# Nanobody variants against a bacterial transcriptional regulator

The target is the C-terminal part of a transcriptional regulatory protein from Enterobacterales.

Target sequence: MKYIINLIITFDPDSRLLMLRDNDQLTIGLSKPGNRLLIELVKNNRNELTRETLIKHVWEDYGFSPSSATLSNHISELRKAFEALGVSKDILLTVPRVGFKMDAEIHPETKPPKEDGSVEMVAPRGYHE

Starting nanobody (VHH): QVQLVETGGGLVQPGGSLRLSCTASGFTFSKYYMNWVRQAPGKGLEWLSLINHIGGFISYADSVKGRFTISRDNAKNTLYLQMNSLQPDDTAVYFCARLTVLEIGTGTVRFDHWGQGTQVTVSS

A model of the two together, with the target as the first chain:
Amino acid sequence: MKYIINLIITFDPDSRLLMLRDNDQLTIGLSKPGNRLLIELVKNNRNELTRETLIKHVWEDYGFSPSSATLSNHISELRKAFEALGVSKDILLTVPRVGFKMDAEIHPETKPPKEDGSVEMVAPRGYHE
Amino acid sequence: QVQLVETGGGLVQPGGSLRLSCTASGFTFSKYYMNWVRQAPGKGLEWLSLINHIGGFISYADSVKGRFTISRDNAKNTLYLQMNSLQPDDTAVYFCARLTVLEIGTGTVRFDHWGQGTQVTVSS
Repeated sequence: MKYIINLIITFDPDSRLLMLRDNDQLTIGLSKPGNRLLIELVKNNRNELTRETLIKHVWEDYGFSPSSATLSNHISELRKAFEALGVSKDILLTVPRVGFKMDAEIHPETKPPKEDGSVEMVAPRGYHE
Repeated sequence: QVQLVETGGGLVQPGGSLRLSCTASGFTFSKYYMNWVRQAPGKGLEWLSLINHIGGFISYADSVKGRFTISRDNAKNTLYLQMNSLQPDDTAVYFCARLTVLEIGTGTVRFDHWGQGTQVTVSS
């Protein structure tokens, strides 16, 4: 499933890509942990996530033993990705002594508009003049 | 029909400066990140710098940081590289390149088009 972030960013977790909705000619690639981190933040949008929860869900649950700097380095990766797209970094907040919070408008990507020229036939109108 | 044409190369003495230009046509320049790369004689390609589509995100290779400045003018479809404090090991053919993917975690860049290049020679 793809996500639309703040109406301007498309996030594709399956390909680990970010792009602007109005400019699909550039894609920003994320590392595997950076991608999992963004998934976790998106799914918990506007909720504070502790460092311990993020480390568990992004690394430990996948069998990794991260260093003390690993989470901070991948938060920095996500902030650089938004900056590269020309978008404010304010959507990813540090919560002092707790962890991090995403604060954005997030929607699943809607189905594309119907492309074919399927036309409902309208029966000829009968009316009295 | 994508075209990138580099100009501004030449012969310069050590410590000198040059400004390279890259004129783009056949595509919407303002939608693409652009790069400078170079190839010294007998060597592979070396990435130097990138700039995002609006000029808000810029990155440099350590070898040129502080000496080179990338910029762009989207109204003129032109990318620039100001090169200062040039040294003999800056001698190379310089190419502009159109980016397709930037992997932030590794710094890996992928290109789909580049120009024919412009020769820069730094010699006494």

The site combines a target strand (Thr27 to Gly29), the loop before it, and a helix carrying Glu77, Lys80, Ala81, Glu83 and Ala84. The nanobody's CDR3 pairs with the strand through backbone hydrogen bonds, CDR1 meets the loop, and CDR2 sits at the end of the helix. Numbering runs sequentially along each chain and follows no antibody scheme. All structures and binding outcomes here are computed, and none has been measured.

## Gly56→Thr

Threonine replaces Gly56, a CDR2 residue with no consistent target contact. The variant is predicted to bind more tightly than the start and becomes the working design. The pose shifts, and Thr56 grazes the target's Glu83 and Gly86. Such light contacts explain little, though threonine may help by restricting the loop's flexibility.

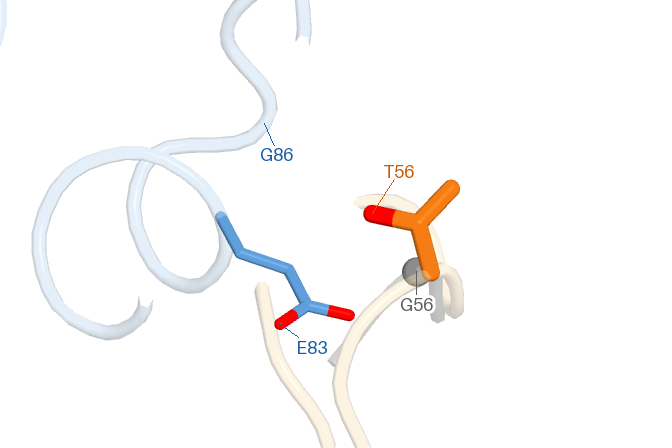
Gly56→Thr near target Glu83 and Gly86, with the old residue in gray, the new one in orange and target residues in blue. Only one of the repeated predictions is pictured each time, with dashes for its possible hydrogen bonds; the text goes by what most predictions agree on, which may be fewer bonds.

## Asn52→Leu

Asn52 in CDR2, hydrogen-bonded to the backbone of target Ala84, becomes leucine. This variant comes out far behind the working design in the prediction. It cannot be placed reliably on the target, so its contacts are unknown. Leucine is similar in size but has no amide, which suggests that the polar link to the helix matters.

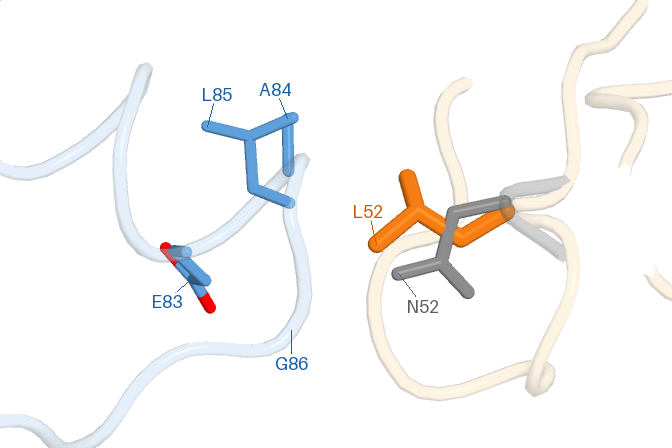
Asn52→Leu laid onto the earlier pose, beside target residues Glu83 to Gly86.

## Tyr33→Leu

Leucine replaces Tyr33 in CDR1, which lies against the target's Leu26, Ile28 and Ala84 and hydrogen-bonds to the backbone of Ala84 and Leu85. The result is expected to be a much stronger binder, and Leu33 joins the working design. It keeps only the contact with Leu26, so the contacts alone do not explain the gain. Possibly a smaller hydrophobic side chain lets the surrounding loops settle more comfortably.

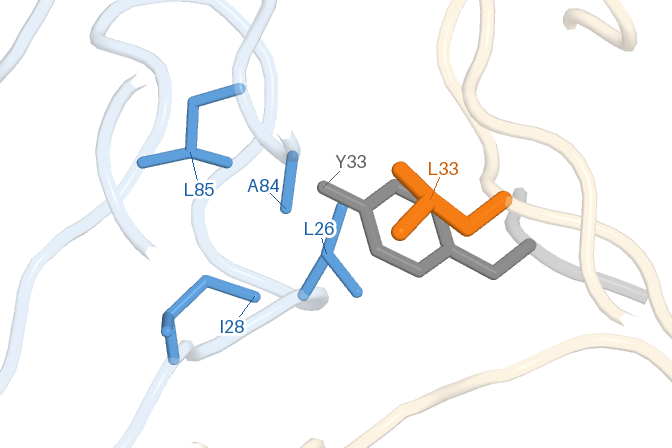
Tyr33→Leu among target Leu26, Ile28, Ala84 and Leu85.

## Val101→Gly

Val101 in CDR3, which only brushes target Thr27, is cut back to glycine. Predicted binding is essentially unchanged, and the working design keeps valine. Gly101 lightly touches the target's Leu26 and Thr27. Although its neighbors pair with the target strand, the side chain here appears to contribute little.

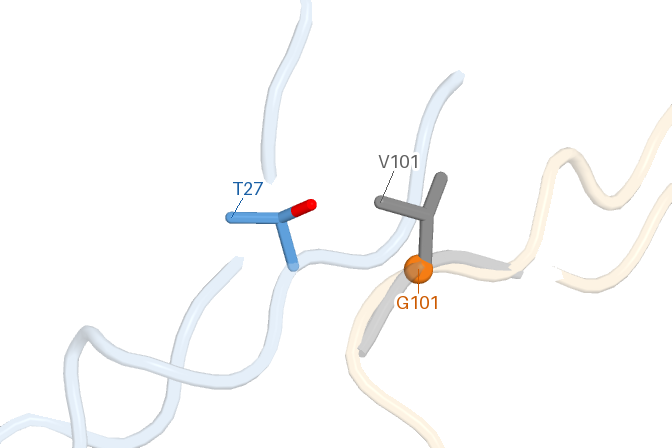
Val101→Gly next to target Thr27.

## Tyr32→Phe, Leu102→Ser and Glu103→Leu

Tyr32 becomes phenylalanine, Leu102 serine and Glu103 leucine. In CDR1, Tyr32 touches and hydrogen-bonds to target Asn23 and Gln25. In CDR3, Leu102 pairs with the backbone of target Thr27 and Gly29 and covers Ile28, while Glu103 skims Gly29 and Leu30.

The combination underperforms badly in silico and is dropped. No dependable pose emerges. Losing the hydrophobic cover over Ile28 is a plausible cause, but the three effects cannot be separated.

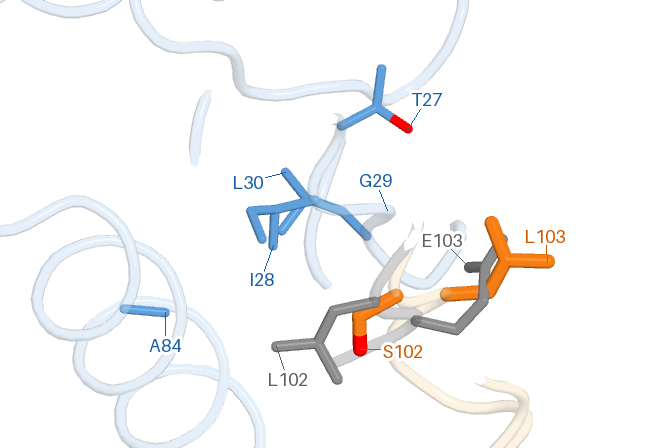
Leu102→Ser and Glu103→Leu laid onto the earlier pose, with target Thr27 to Leu30 and Ala84.

## Glu103→Val

Here Glu103 alone changes, to valine, from its position at the fringe of target Gly29 and Leu30. The variant is predicted to bind more weakly, so glutamate stays. Val103 sits more firmly against Gly29, but the pose shifts and the nanobody's Tyr32 no longer rests on target Gln25. The closer local fit may come at the expense of CDR1.

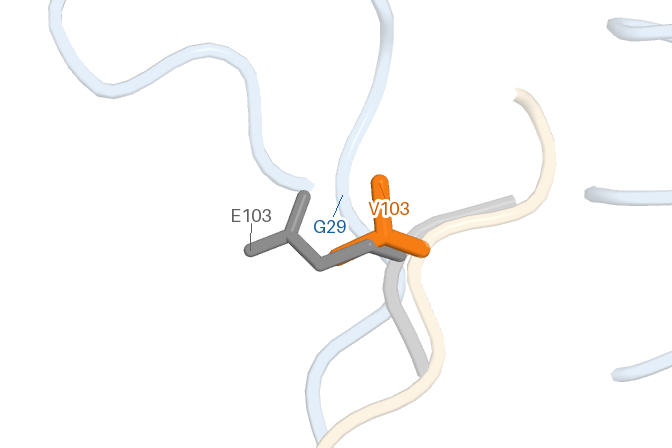
Glu103→Val at target Gly29, with the old binder laid onto the new pose.

## Leu99→Trp

Tryptophan replaces Leu99, a CDR3 residue that leans on target Leu26. This comes out behind in the prediction and is not kept. Trp99 loses Leu26 and makes only glancing contact with target Gln25, suggesting that the large ring does not fit where leucine sits.

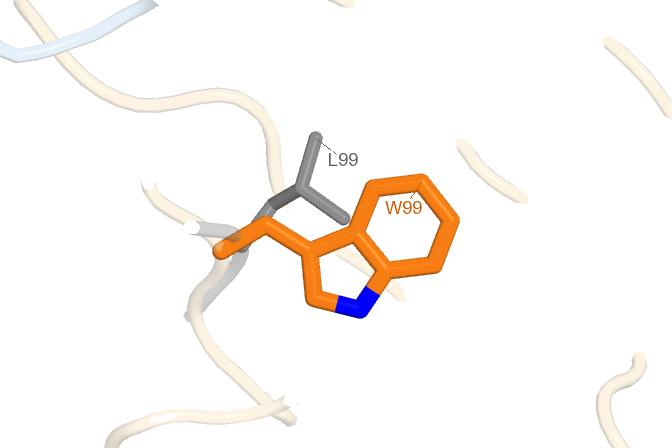
Leu99→Trp, with the old binder laid onto the new pose and no target residue close enough to draw.

## Leu99→Phe

The same Leu99, in contact with target Leu26, now becomes phenylalanine. The variant is predicted to bind worse than the working design, which stays as it is. Phe99 finds no lasting contact with the target. Both aromatic replacements are hydrophobic, so their bulk or flat shape is the likelier problem.

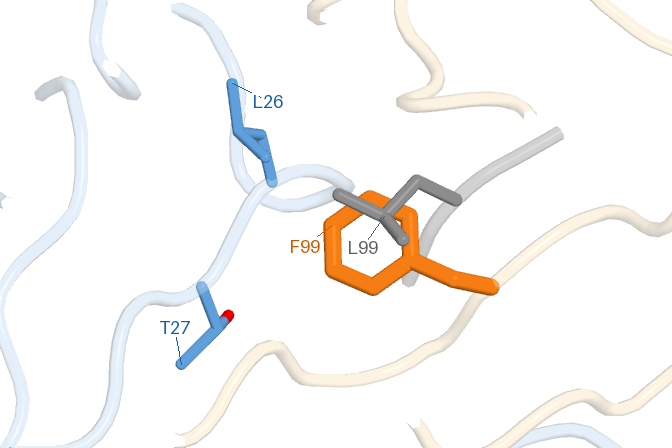
Leu99→Phe with target Leu26 and Thr27.

## Tyr32→Val

Valine replaces Tyr32, the CDR1 residue that lies against target Asn23 and Gln25 and hydrogen-bonds to both. The prediction puts the two designs about level, and tyrosine is retained. Val32 still touches Gln25 but makes neither hydrogen bond. Those bonds may be worth little overall, as is common where water can satisfy the same groups.

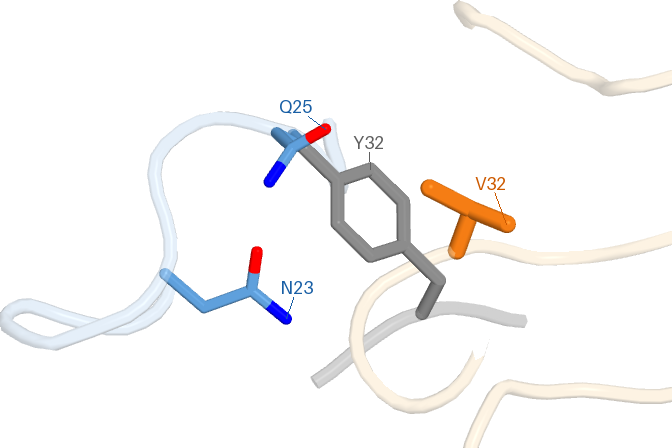
Tyr32→Val beside target Asn23 and Gln25.

## Thr56→Gly, Thr100→Ser and Glu103→Gly

Thr56 returns to glycine, Thr100 becomes serine and Glu103 becomes glycine. Thr100 in CDR3 pairs with the backbone of target Thr27. The other two are peripheral, with Thr56 near target Glu83 and Gly86, and Glu103 near Gly29 and Leu30.

This variant is expected to be a far weaker binder and is set aside. Its position on the target is uncertain. All three replacements give the backbone more freedom, which could make the loops harder to order on binding.

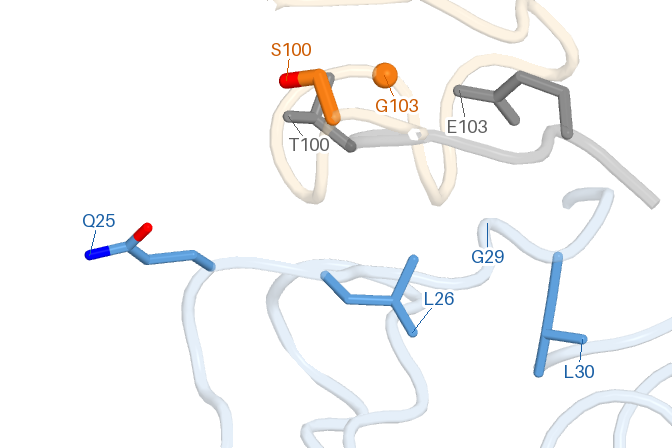
Thr100→Ser and Glu103→Gly laid onto the earlier pose, with target Gln25, Leu26, Gly29 and Leu30.

## His53→Phe

His53 in CDR2, nestled against target Leu20 and Leu85, becomes phenylalanine. The variant underperforms in silico, and histidine remains. Phe53 keeps both contacts and adds target Leu26, while the nanobody's Phe57 gains target Lys80. These contacts do not account for the result: touching more residues, even in a hydrophobic patch, need not improve a design.

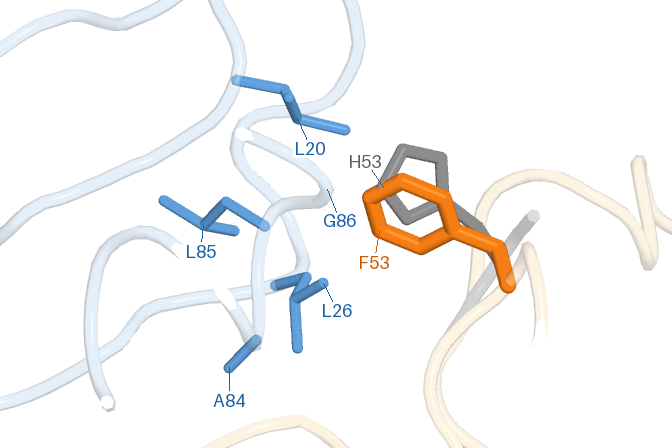
His53→Phe among target Leu20, Leu26, Ala84, Leu85 and Gly86.

## Asn52→Trp

Tryptophan replaces Asn52, which in the working design hydrogen-bonds to the backbone of target Glu83 and touches Ala84. Binding is predicted to be far worse, so asparagine stays. The variant has no reliable pose. Like leucine, tryptophan removes the amide that seems to anchor CDR2 to the helix, and its size may add crowding.

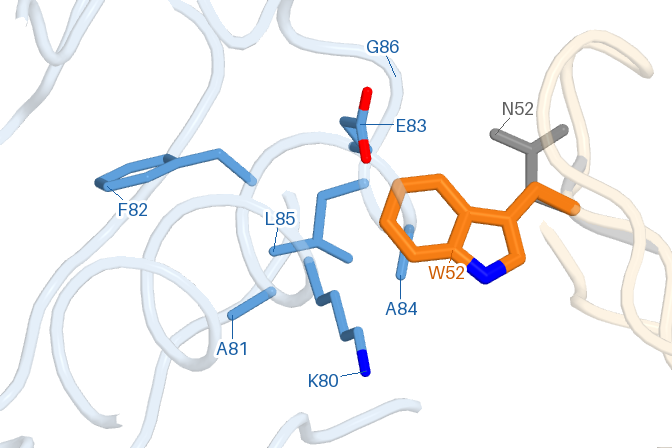
Asn52→Trp laid onto the earlier pose, with target residues Lys80 to Gly86.

## Lys31→Tyr, Leu99→Trp and Glu103→Tyr

Lys31 and Glu103 become tyrosine, and Leu99 becomes tryptophan. Lys31 in CDR1 lies against target Asp22 and Asn23, forming a salt bridge with the former and a backbone hydrogen bond to the latter. Leu99 contacts target Leu26, and Glu103 grazes Gly29 and Leu30.

The set comes out far behind in the prediction and is discarded. Tyr31 keeps the Asn23 interactions and reaches Gln25 but loses the salt bridge. Trp99 only brushes Gln25, and Tyr103 rests on Gly29. Leu99→Trp is already unfavorable alone, and the lost charge pair may add to its cost.

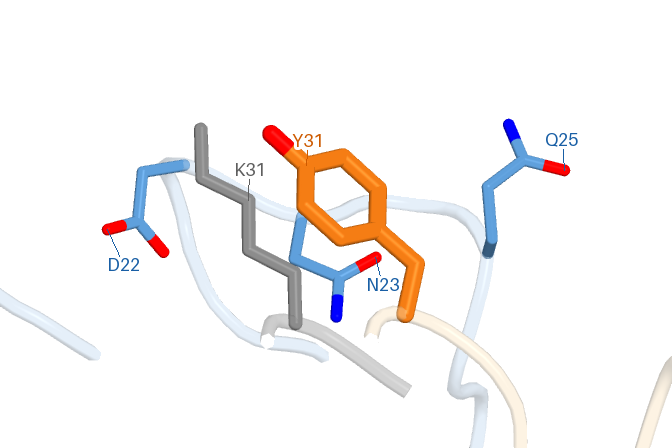
Lys31→Tyr with target Asp22, Asn23 and Gln25.

## Ile104→Arg

Arginine replaces Ile104, the CDR3 residue lodged between Ile28 on the target strand and Glu77, Lys80 and Ala81 on the helix, with its backbone bonded to Gly29. The variant is predicted to bind much more weakly and is not adopted. Arg104 keeps all these contacts but brings a positive charge close to Lys80. Repulsion, along with the cost of partly burying a charge, probably outweighs any attraction to Glu77.

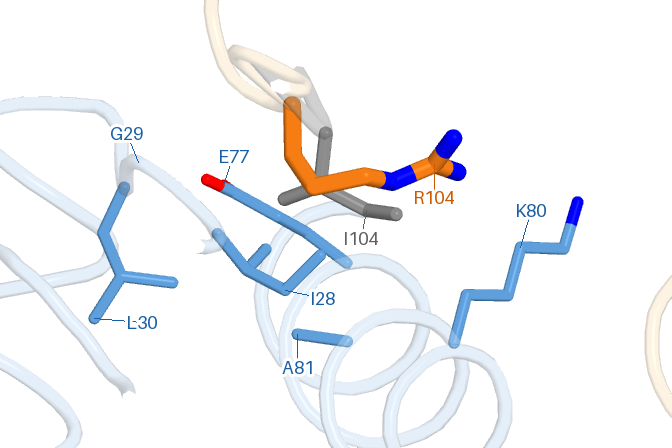
Ile104→Arg among target Ile28, Gly29, Leu30, Glu77, Lys80 and Ala81.

## Leu99→Ala, Val101→Gly and Gly105→Met

Within CDR3, Leu99 becomes alanine, Val101 glycine and Gly105 methionine. Leu99 rests on target Leu26, Val101 just reaches Thr27, and Gly105 skims Gly29 and Glu77.

Together they outperform the working design in silico, and all three are carried forward. The pose shifts, and Met105 lies against target Ser31 and Glu77, while Ala99 and Gly101 lightly touch Gln25 and Thr27 respectively. Target Thr27 gains hydrogen bonds with the nanobody's Arg110 and the backbone of Thr100.

Methionine may extend the interface while the smaller residues let CDR3 settle along the strand. Val101→Gly alone makes little difference, but neither of the others is tested singly, so the credit belongs to the set.

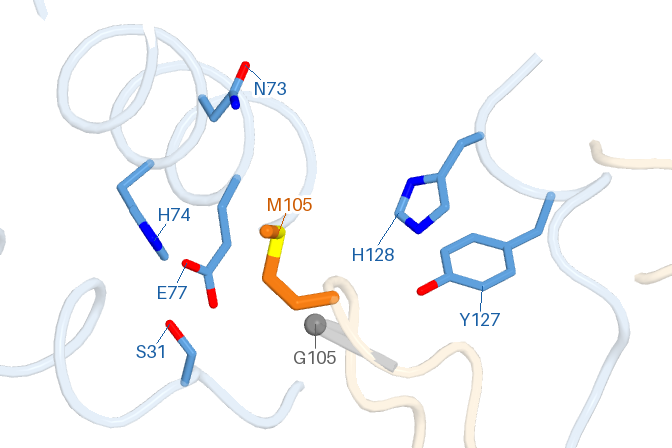
Gly105→Met near target Ser31, Asn73, His74 and Glu77, with the old binder laid onto the new pose.

## Ile104→Tyr

Ile104 becomes tyrosine. The isoleucine still contacts target Ile28, Glu77, Lys80 and Ala81 and pairs with the backbone of Gly29. This variant is expected to be a weaker binder, leaving the working design unchanged.

Tyr104 keeps only Lys80 and loses the backbone bond. Elsewhere, the nanobody's Met105 gains target His74, and its Ile54 loses target Gly86. The ring is probably too large for the space between strand and helix.

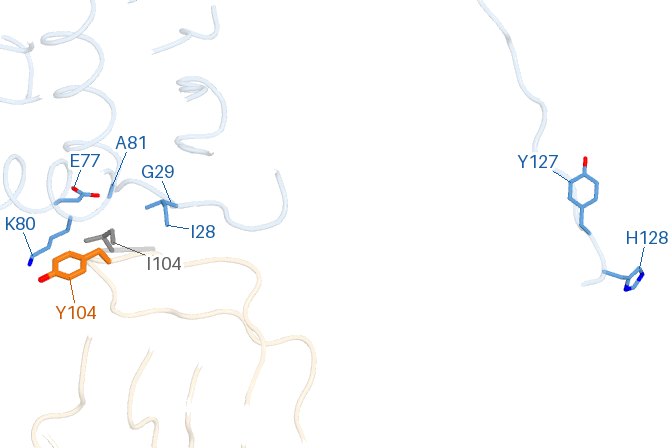
Ile104→Tyr with target residues including Ile28, Gly29, Glu77, Lys80 and Ala81.

## Tyr32→Leu, Leu102→Arg and Arg110→Leu

Leucine replaces both Tyr32 and Arg110, and arginine replaces Leu102. Tyr32 touches and hydrogen-bonds to target Gln25, Leu102 covers Ile28 while pairing with Thr27 and Gly29, and Arg110 in CDR3 hydrogen-bonds to Thr27.

The variant is predicted to bind far worse and is not kept. Leu32 still touches Gln25, though the nanobody's Lys31 no longer does, and its Asn52 gains contact with target Ala84. Arg102 preserves the backbone pairing but leaves Ile28, and Leu110 trades the Thr27 bond for contact with target Glu120. A looser hold on the strand is a likely cause, although no single replacement can be blamed.

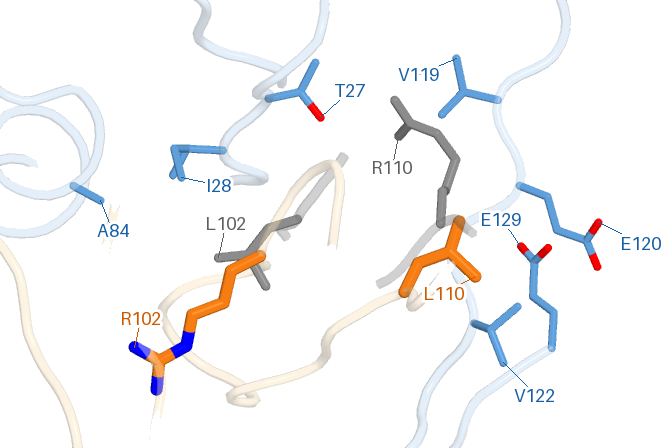
Leu102→Arg and Arg110→Leu with target residues including Thr27, Ile28, Ala84 and Glu120.

## The resulting design

Best design overall: QVQLVETGGGLVQPGGSLRLSCTASGFTFSKYLMNWVRQAPGKGLEWLSLINHIGTFISYADSVKGRFTISRDNAKNTLYLQMNSLQPDDTAVYFCARATGLEIMTGTVRFDHWGQGTQVTVSS

It carries Tyr33→Leu, Gly56→Thr, Leu99→Ala, Val101→Gly and Gly105→Met. It is predicted to bind far more tightly than the start, and its interface is modelled with confidence.

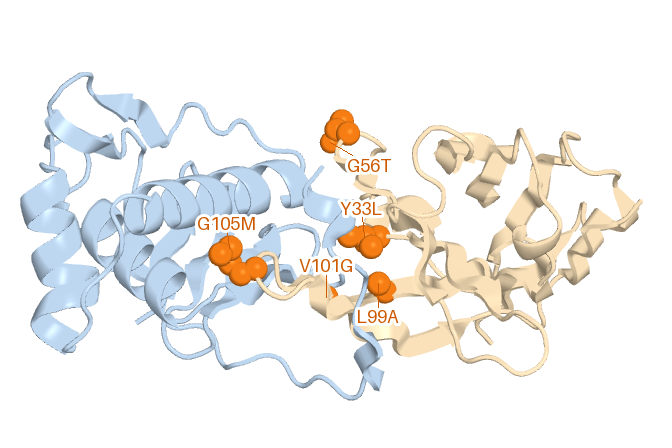
The final complex, with the target in pale blue, the nanobody in pale orange and side chains that differ from the start as orange spheres.

## What this target wants from a binder

The predictions favor a CDR3 whose backbone at positions 100, 102 and 104 pairs with target Thr27 and Gly29, with aliphatic side chains over Ile28. Isoleucine is preferred to arginine or tyrosine at 104. Leucine appears to suit 102, although that evidence comes from combined replacements. Small residues at 99 and 101 with methionine at 105 are favored as a set, in a pose where Arg110 also bonds to the strand.

In the other loops, the predictions favor leucine over tyrosine at 33, against target Leu26, and asparagine at 52 to hydrogen-bond to the helix backbone. Histidine is preferred to phenylalanine at 53, and threonine to glycine at 56. Position 32 tolerates valine.

The choices predicted to weaken binding are aromatic bulk at 99 or 104, positive charge at 104 beside target Lys80, hydrophobic replacements for Asn52, and valine in place of Glu103. Fit and backbone hydrogen bonding appear to be better guides on this surface than how many target residues a side chain touches.